Q: The target is the Halobacterial output domain-containing protein, from Halobacteria.
Target sequence: MTERDDSTLAKSTEYGYDGRISPSVAVVLGIAEHEQCDPDILDFTLYEFVDPDALDSLVRGNHRLETNSTEVKVIVDDYDVSVQGDTVVVTDRTH
Starting binder sequence: PIPFPPPPPGLPSIEVNKTINGKRFRLVVAGGYIYLIEADDRREAIRWIEENEEKILKLLPEPLQ

Here is the predicted structure of the unmutated complex.
């Protein structure tokens, strides 16, 4: 169970990545992992929802530490996406 | 100016949650503006937002207005 009761139908996928992969690429790979499919068949364009260069600039190099972190939350297509410096969390969007 | 009305519903928006020196703040980018929603230390949050304003505003894809 998640922390909230109304999350019974929402599924979350946590996708860990390292500094070799940009945060924007990790978003695409995290969504593909969530769907258990090849990233090539995803039918969305990331920059319709978030500028990949800006996302990378804000998140890359901001390591997730308890005292210093950056998280960007954005809706990409049908997904709620949370992006941090080493992790992408993808959840099915409820609306 | 008071930057605290939440952004109008229906606009594309992006939320940023930042922690600096253990102090948390949350902002939303929408409609070409940055809305500071919550902050443990408002002055530090505003300082960071001002230092990074261009990057933050760039998060939204090109039709910002």
């Amino acid at each position: 169970m998640t922390e909230r009761d109304d999350s019974t139908l929402a599924k979350s996928t946590e996708y860990g990545y390292d500094g070799r992969i940009s945060p924007s690429v990790a978003v695409v790979l995290g969504i593909a992992e969530h769907e258990q499919c090849d990233p090539d068949i995803l039918d969305f364009t990331l920059y319709e929802f978030v500028d990949p260069d800006a996302l990378d600039s804000l998140v890359r190099g901001n390591h997730r530490l308890e005292t210093n972190s950056t998280e960007v939350k954005v809706i990409v297509d049908d997904y709620d996406v949370s992006v941090q410096g080493d992790t992408v969390v993808v959840t099915d969007r409820t609306h | 100016p008071i930057p605290f009305p939440p952004p109008p519903p229906g606009l594309p928006s992006i939320e940023v949650n930042k922690t600096i020196n253990g102090k948390r703040f949350r902002l939303v980018v929408a409609g070409g503006y940055i809305y500071l929603i919550e902050a443990d230390d408002r002055r530090e949050a505003i300082r960071w937002i001002e230092e990074n304003e261009e990057k933050i505003l760039k998060l939204l894809p090109e039709p910002l207005q």
All structures and effects discussed here are computed: the complexes are predicted and then scored at their interface, not measured. The first step makes two binder swaps, isoleucine 14 to valine in the first strand and isoleucine 56 to histidine in the helix. What happens?

A: Together they are predicted to destabilize the complex strongly, so the parent sequence stays as it was. Ile14 packs against the target's Val50 and Val74; Val14 keeps only Val74. His56 still touches Leu58, as Ile56 did. Further along, Thr19 loses its contact with Thr67, and Asn21 and Gly22 lose their backbone hydrogen bonds to that residue. Valine's smaller size probably leaves the pocket less well filled, but the two swaps can't be separated.

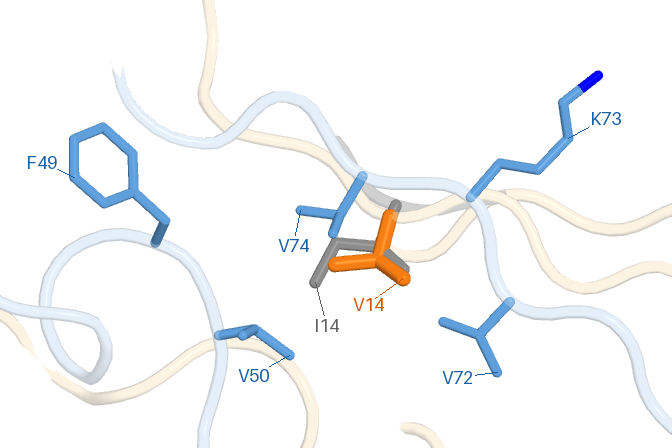
Isoleucine 14 to valine, with the old side chain gray, the new one orange and target residues including Val50 and Val74 blue. Each close-up shows one of several predicted models, with close polar atoms joined by dashes; some don't hold up in repeat predictions, and the text doesn't count them.

Q: The next step swaps isoleucine 20 to phenylalanine, at the end of the first strand, and leucine 59 to valine, late in the helix. How does the pair fare?

A: It is computed to be unfavorable, and neither swap is kept. Ile20 only grazes the target's Thr67, whereas Phe20 packs against Asn68. Val59 keeps the backbone hydrogen bond to Asp51 and the contacts with Ala54 and Leu58, but gives up Leu55. Thr19, Gly22 and Ile56 each lose a contact too. A shorter side chain at 59 may cover less of the target's greasy surface, though the phenylalanine could share the blame.

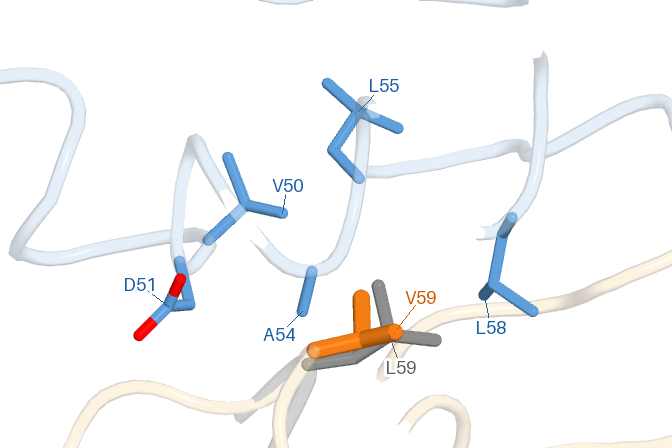
Leucine 59 to valine, beside the target's Val50, Asp51, Ala54, Leu55 and Leu58.

Q: Now a single swap in the tail after the helix: proline 63 to asparagine. What does it do?

A: It is predicted to stabilize the complex, and Asn63 joins the parent sequence. Neither the old residue nor the new one has a steady contact with the target. The visible change is next door, where Leu64 now packs against the target's Phe49. Losing proline's rigid ring may let the tail settle differently, but that is only an inference.

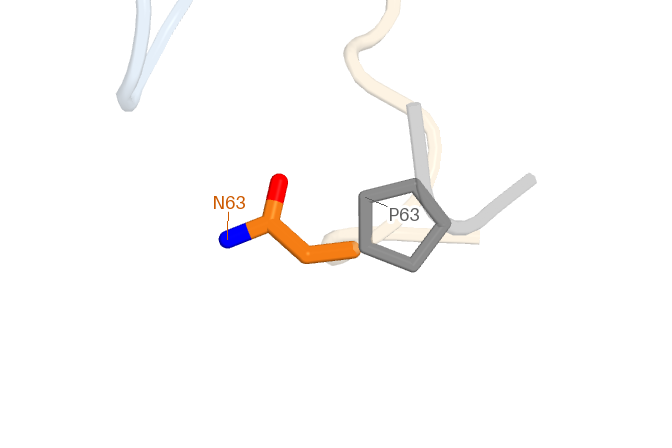
Proline 63 to asparagine, with no target residue close enough to be drawn.

Q: Isoleucine 37 to proline, in the third strand, is next. What is its effect?

A: It is computed to be close to neutral, so the parent sequence keeps Ile37. Neither side chain touches the target steadily. Two hydrogen bonds appear elsewhere, from Thr19 to the target's Ser69 and from the backbone of Asn21 to Asn68, yet they bring no clear predicted benefit. The contacts don't explain why.

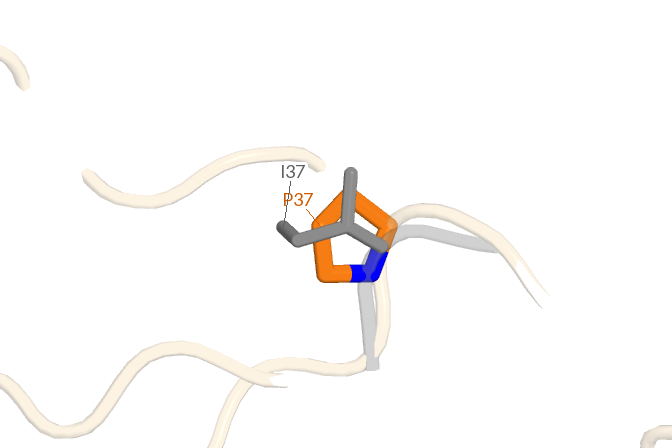
Isoleucine 37 to proline, with no target residue close enough to be drawn.

Q: This step pairs isoleucine 14 to asparagine with isoleucine 20 to leucine, both in the first strand. What is the result?

A: The pair is computed to be strongly unfavorable and is dropped. Asn14 keeps the contact with the target's Val74 and its side chain hydrogen-bonds to the backbone of Ile75, but it loses Val50. Leu20 grazes Thr67 and Asn68 just as Ile20 does. Leu59 also loses its backbone bond to Asp51 and its contact with Ala54. A polar side chain probably suits the valines at 14 poorly, and the new hydrogen bond doesn't make up for it.

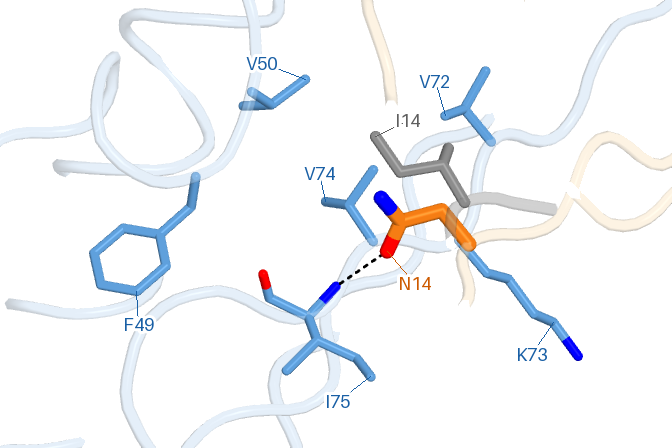
Isoleucine 14 to asparagine, near the target's Val50, Val74 and Ile75.

Q: Leucine 64 to arginine changes the tail, one residue after Asn63. Does the model accept it?

A: No, this swap is predicted to destabilize the complex, and Leu64 stays. Leu64 packs against the target's Phe49; Arg64 trades that for a hydrogen bond from its side chain to the backbone of Tyr47. Two contacts with Thr67, made by Thr19 and Asn21, also vanish. The likely reason is that a charged side chain is a poor replacement for a greasy one beside an aromatic ring.

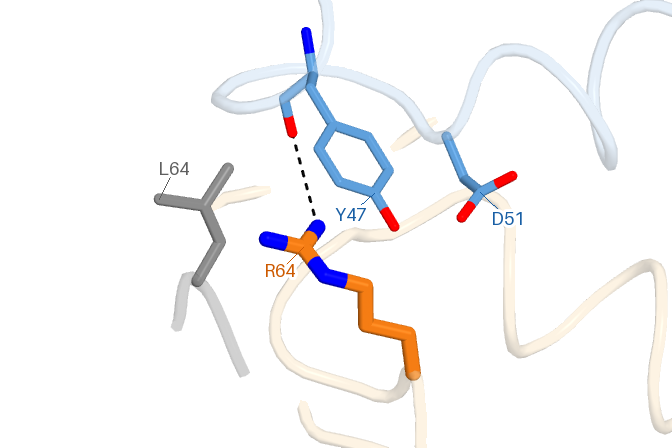
Leucine 64 to arginine, near the target's Tyr47 and Asp51, with the old binder laid onto the new pose.

Q: Leucine 59 to methionine is tried alone. How does that turn out?

A: It is computed to be unfavorable, so leucine remains in the parent sequence. Met59 keeps every contact Leu59 had, namely the backbone bond to Asp51 and the packing on Ala54, Leu55 and Leu58, and even adds Val72. Thr19 loses Thr67, while Asn21 gains a backbone hydrogen bond to Asn68. Methionine's more flexible chain may fit less neatly, but the contact list alone wouldn't foretell this result.

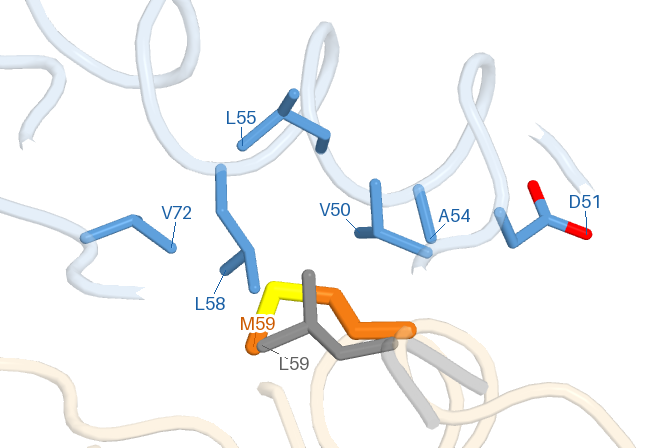
Leucine 59 to methionine, with the target's Asp51, Ala54, Leu55, Leu58 and Val72 among those drawn.

Q: The next two swaps are proline 5 to tyrosine, in the leading loop, and lysine 23 to arginine, in the second strand. What do they do?

A: The pair is predicted to stabilize the complex, and both swaps enter the parent sequence alongside Asn63. None of the four side chains, old or new, holds a steady contact with the target. The one gain is a hydrogen bond from the backbone of Asn21 to the target's Asn68. That same bond also appeared with Pro37 and Met59, neither of which helped, so it is a weak explanation. Credit can't be divided between the two swaps.

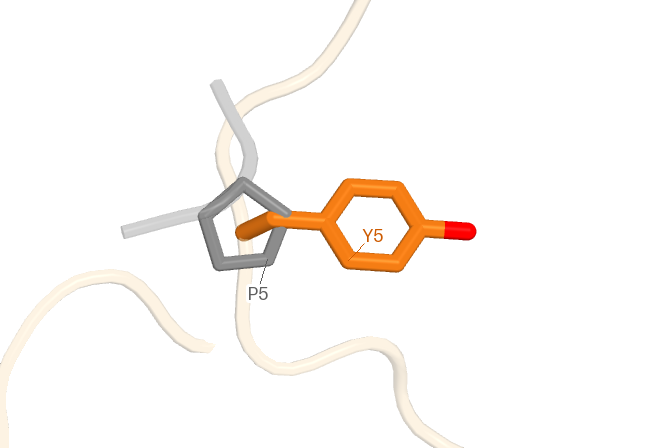
Proline 5 to tyrosine, with no target residue close enough to be drawn.

Q: Asparagine 17 to glycine, mid-strand, comes with lysine 55 to histidine, in the helix. What is the outcome?

A: This pair is computed to be unfavorable, and the parent sequence is unchanged. Gly17 keeps the backbone pairing with the target's Glu71 but has no side chain to make Asn17's additional hydrogen bond to it. His55 still packs on Ser57 and Leu58. Contacts from Thr19 and Asn21 are lost as well. The missing side-chain bond is a plausible cause, not a proven one.

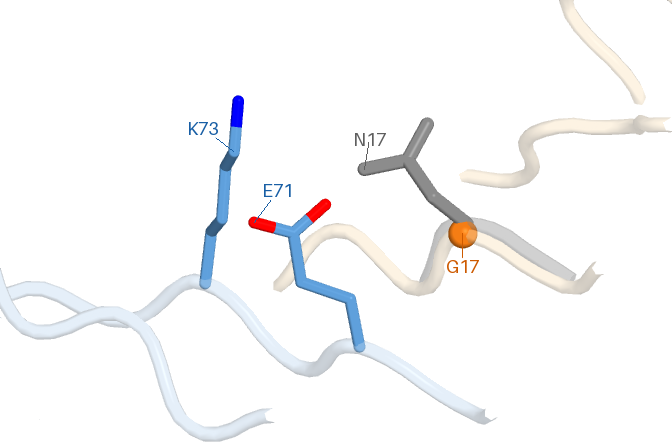
Asparagine 17 to glycine, beside the target's Glu71 and Lys73.

Q: What about isoleucine 20 to valine together with lysine 55 to arginine?

A: The effect is computed to be about neutral, and neither swap is carried forward. Val20 still grazes the target's Thr67. Arg55 keeps Leu58 and exchanges its packing on Ser57 for a hydrogen bond. Lys18 gains two hydrogen bonds, while Asn21 loses its bond to Asn68. Both swaps are conservative in character, which fits the small predicted change.

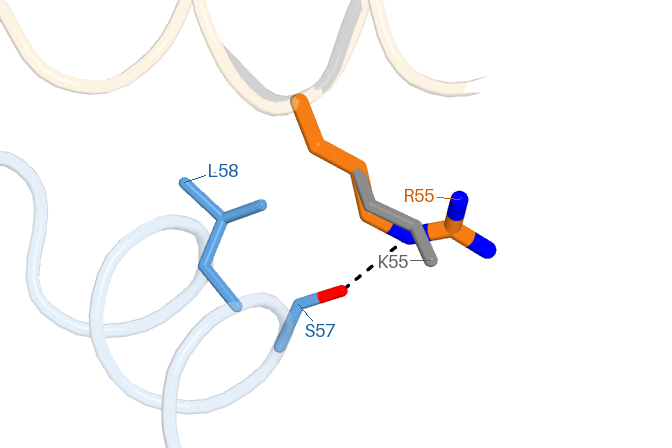
Lysine 55 to arginine, beside the target's Ser57 and Leu58.

Q: Valine 16 to histidine sits in the middle of the first strand. How does it score?

A: Alone, it is predicted to destabilize the complex strongly, so Val16 stays. Val16 only grazes the target's Thr70, Glu71 and Val72. His16 makes fuller contact, with Leu58, Thr70 and Val72, but Lys18, Thr19 and Ile56 each lose a packing contact. A larger, more polar ring probably disturbs its neighbors more than its own contacts repay.

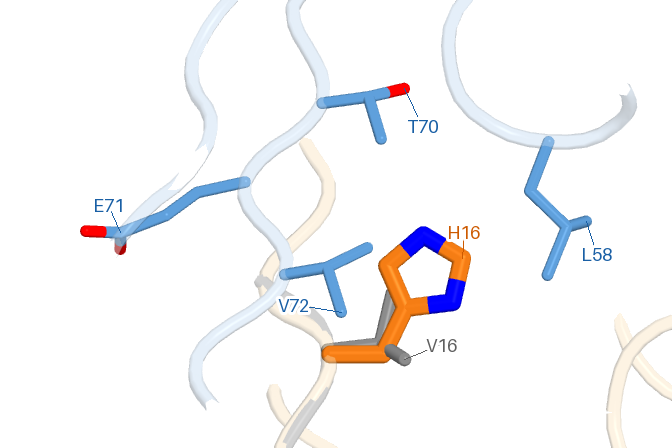
Valine 16 to histidine, near the target's Leu58, Thr70, Glu71 and Val72.

Q: The same position is swapped again, valine 16 to isoleucine, along with leucine 59 to lysine. What follows?

A: The two together are computed to be strongly unfavorable, and the parent sequence keeps both original residues. Ile16 packs on the target's Leu58. Lys59 holds on to Ala54 and reaches Ser57, but loses Leu55, Leu58 and the backbone bond to Asp51. Trp48 and Lys55 also come away from Leu58. A charge at 59 likely sits badly against this greasy patch, though this step alone doesn't separate the swaps.

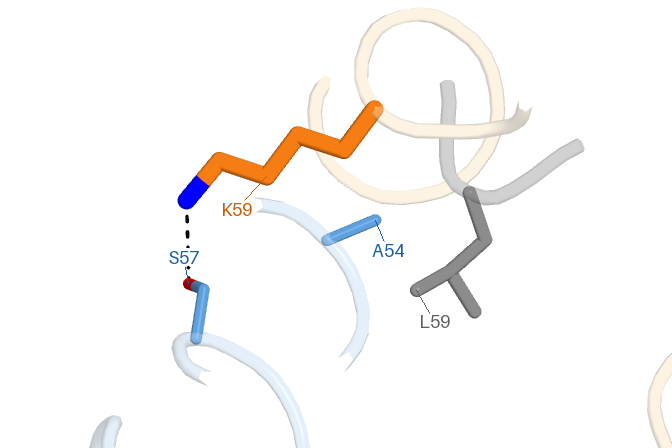
Leucine 59 to lysine, near the target's Ala54 and Ser57, with the old binder laid onto the new pose.

Q: Threonine 19 to histidine, in the strand, is joined by tryptophan 48 to methionine, in the helix. What is predicted?

A: The complex is predicted to be destabilized, and both swaps are dropped. His19 keeps the backbone pairing with the target's Ser69 but loses the packing on Thr67 and Asn68. Met48 no longer reaches Leu58, which Trp48 packs against, and Gly22 loses its backbone bond to Thr67. Losing tryptophan's broad aromatic surface may matter, but either swap could be responsible.

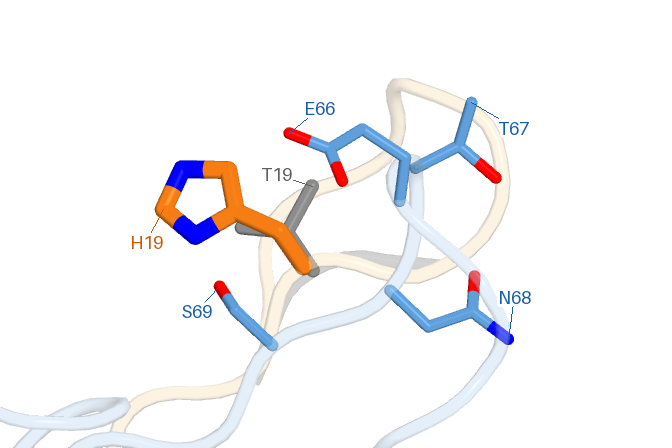
Threonine 19 to histidine, beside the target's Glu66, Thr67, Asn68 and Ser69.

Q: Isoleucine 20 to leucine returns, this time with leucine 59 to arginine. What is the effect?

A: It is computed to be strongly unfavorable, and the parent sequence holds. Leu20 again behaves like Ile20, grazing the target's Thr67 and Asn68. Arg59 has no steady contact at all, so the bond to Asp51 and the packing on Ala54, Leu55 and Leu58 all go. Lys18, Trp48 and Lys55 lose contacts too. The arginine is the likelier culprit, since its charge suits a greasy surface poorly.

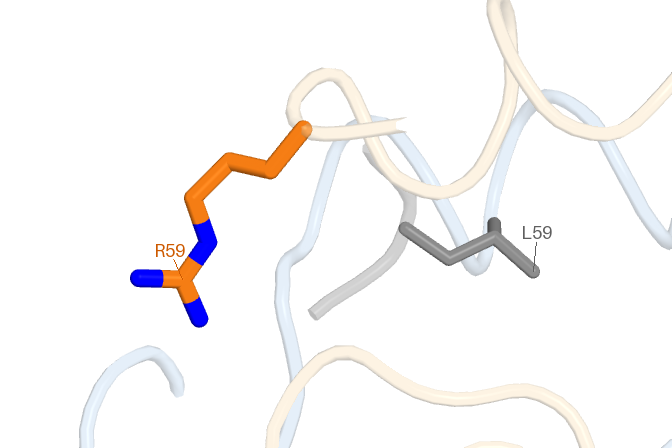
Leucine 59 to arginine, with the old binder laid onto the new pose and no target residue close enough to be drawn.

Q: Isoleucine 14 to tyrosine and isoleucine 20 to glutamate are swapped together. Where does that lead?

A: The pair is predicted to destabilize the complex strongly, and neither is kept. The model no longer places the binder on the target with confidence, so the new contacts can't be read. What is at stake is Ile14's packing on the target's Val50 and Val74. A bulky ring at 14 and a charge at 20 are both possible causes.

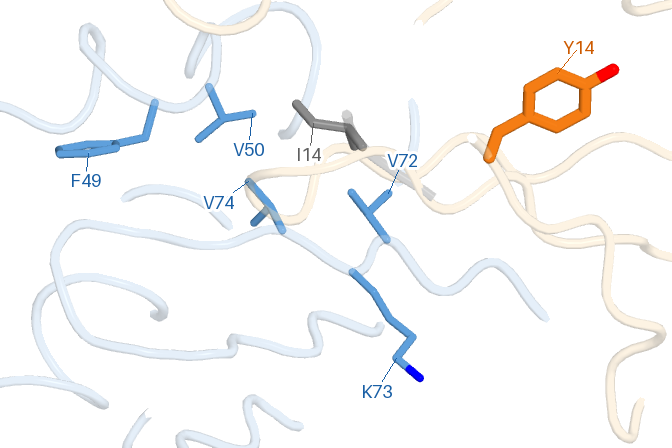
Isoleucine 14 to tyrosine, laid onto the earlier design's pose near the target's Val50 and Val74.

Q: Next, isoleucine 14 to methionine is combined with leucine 59 to phenylalanine. Does the extra size help?

A: No, the combination is computed to be strongly unfavorable, and the parent sequence is retained. Phe59 keeps all of Leu59's contacts and adds the target's Val50, Val72 and Val74. Met14, however, leaves Val50 and Val74 for Leu58 and Val72, while Thr19, Ile56 and Lys58 each lose a contact. The larger ring may be crowding position 14, so more contact at one residue need not mean a better predicted interface.

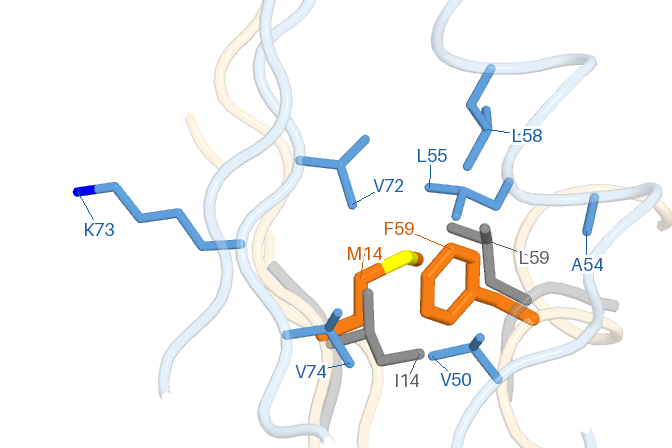
Leucine 59 to phenylalanine and isoleucine 14 to methionine, among the target's Val50, Ala54, Leu55, Leu58, Val72 and Val74.

Q: Valine 16 to isoleucine is now tried alone. What does it show?

A: Its effect is computed to be roughly neutral, so Val16 stays. Ile16 grazes the target's Thr70, Glu71 and Val72 as valine does, and also Leu58. The two side chains are alike in character and close in size, which fits. It also suggests that lysine 59 caused most of the predicted harm when these swaps were paired.

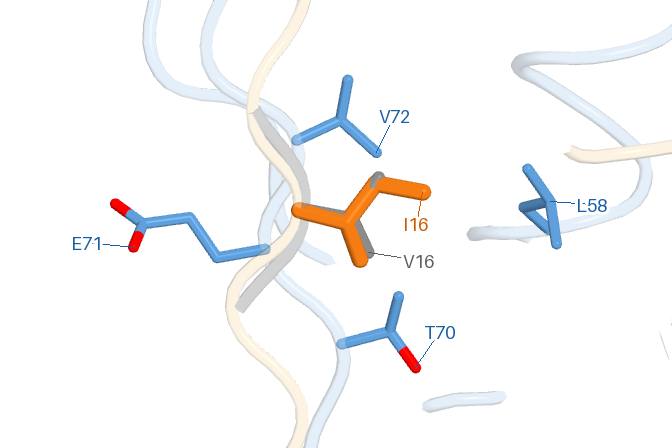
Valine 16 to isoleucine, near the target's Leu58, Thr70, Glu71 and Val72.

Q: And isoleucine 14 to glutamate with lysine 55 to tyrosine?

A: That pair is predicted to destabilize the complex strongly, and it is not carried forward. Glu14 still packs on the target's Val50 and Val74, and Tyr55 still packs on Ser57 and Leu58. Thr19 loses Thr67, while Lys18 and Leu59 each gain a contact. With the main contacts in place, the likeliest problem is a negative charge set against two valines, though Tyr55 isn't cleared.

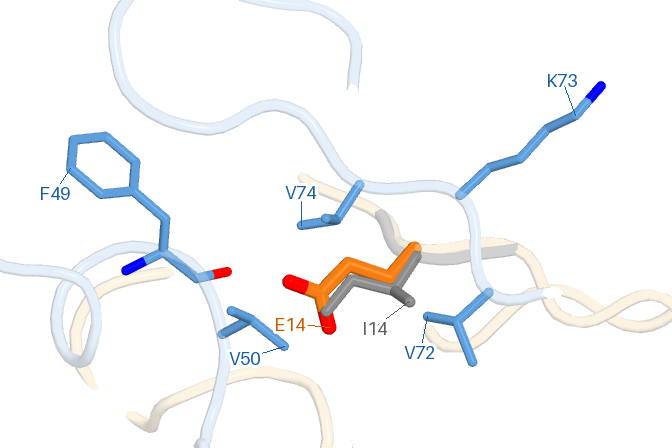
Isoleucine 14 to glutamate, near the target's Val50, Val72 and Val74.

Q: Which sequence ends up as the best?

A: It is the start with three swaps: proline 5 to tyrosine, lysine 23 to arginine and proline 63 to asparagine. It is predicted to be more favorable than the start, with a confidently modelled interface.
Final binder sequence: PIPFYPPPPGLPSIEVNKTINGRRFRLVVAGGYIYLIEADDRREAIRWIEENEEKILKLLPENLQ

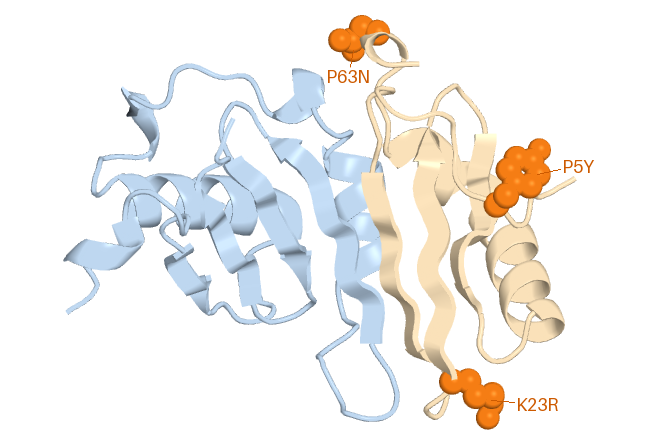
The whole final complex, with the target pale blue, the binder pale orange and the side chains that differ from the start shown as orange spheres.

Q: So what does this target want from a binder?

A: The predictions favor a strand that pairs with the target's strand from Ser69 to Lys73, and a helix that covers Ala54, Leu55 and Leu58.

In the strand, position 14 wants isoleucine against Val50 and Val74. All five replacements there came out strongly unfavorable, though each had a partner swap. Position 16 accepts valine or isoleucine but not histidine. Asn17 seems worth keeping for its side-chain bond to Glu71, and Thr19 for its packing, though neither was tested alone.

In the helix, position 59 wants leucine. Methionine alone is unfavorable, and lysine, arginine, valine and phenylalanine all came out badly in pairs. Position 55 appears to tolerate arginine. Trp48 covers Leu58, but its swap was never isolated. In the tail, Leu64 should stay greasy beside Phe49.

What to avoid is charge or polarity against the greasy patch, and extra bulk that pushes neighbors away. The predicted gains came from positions that don't touch the target, so those are worth exploring once the contact residues are settled.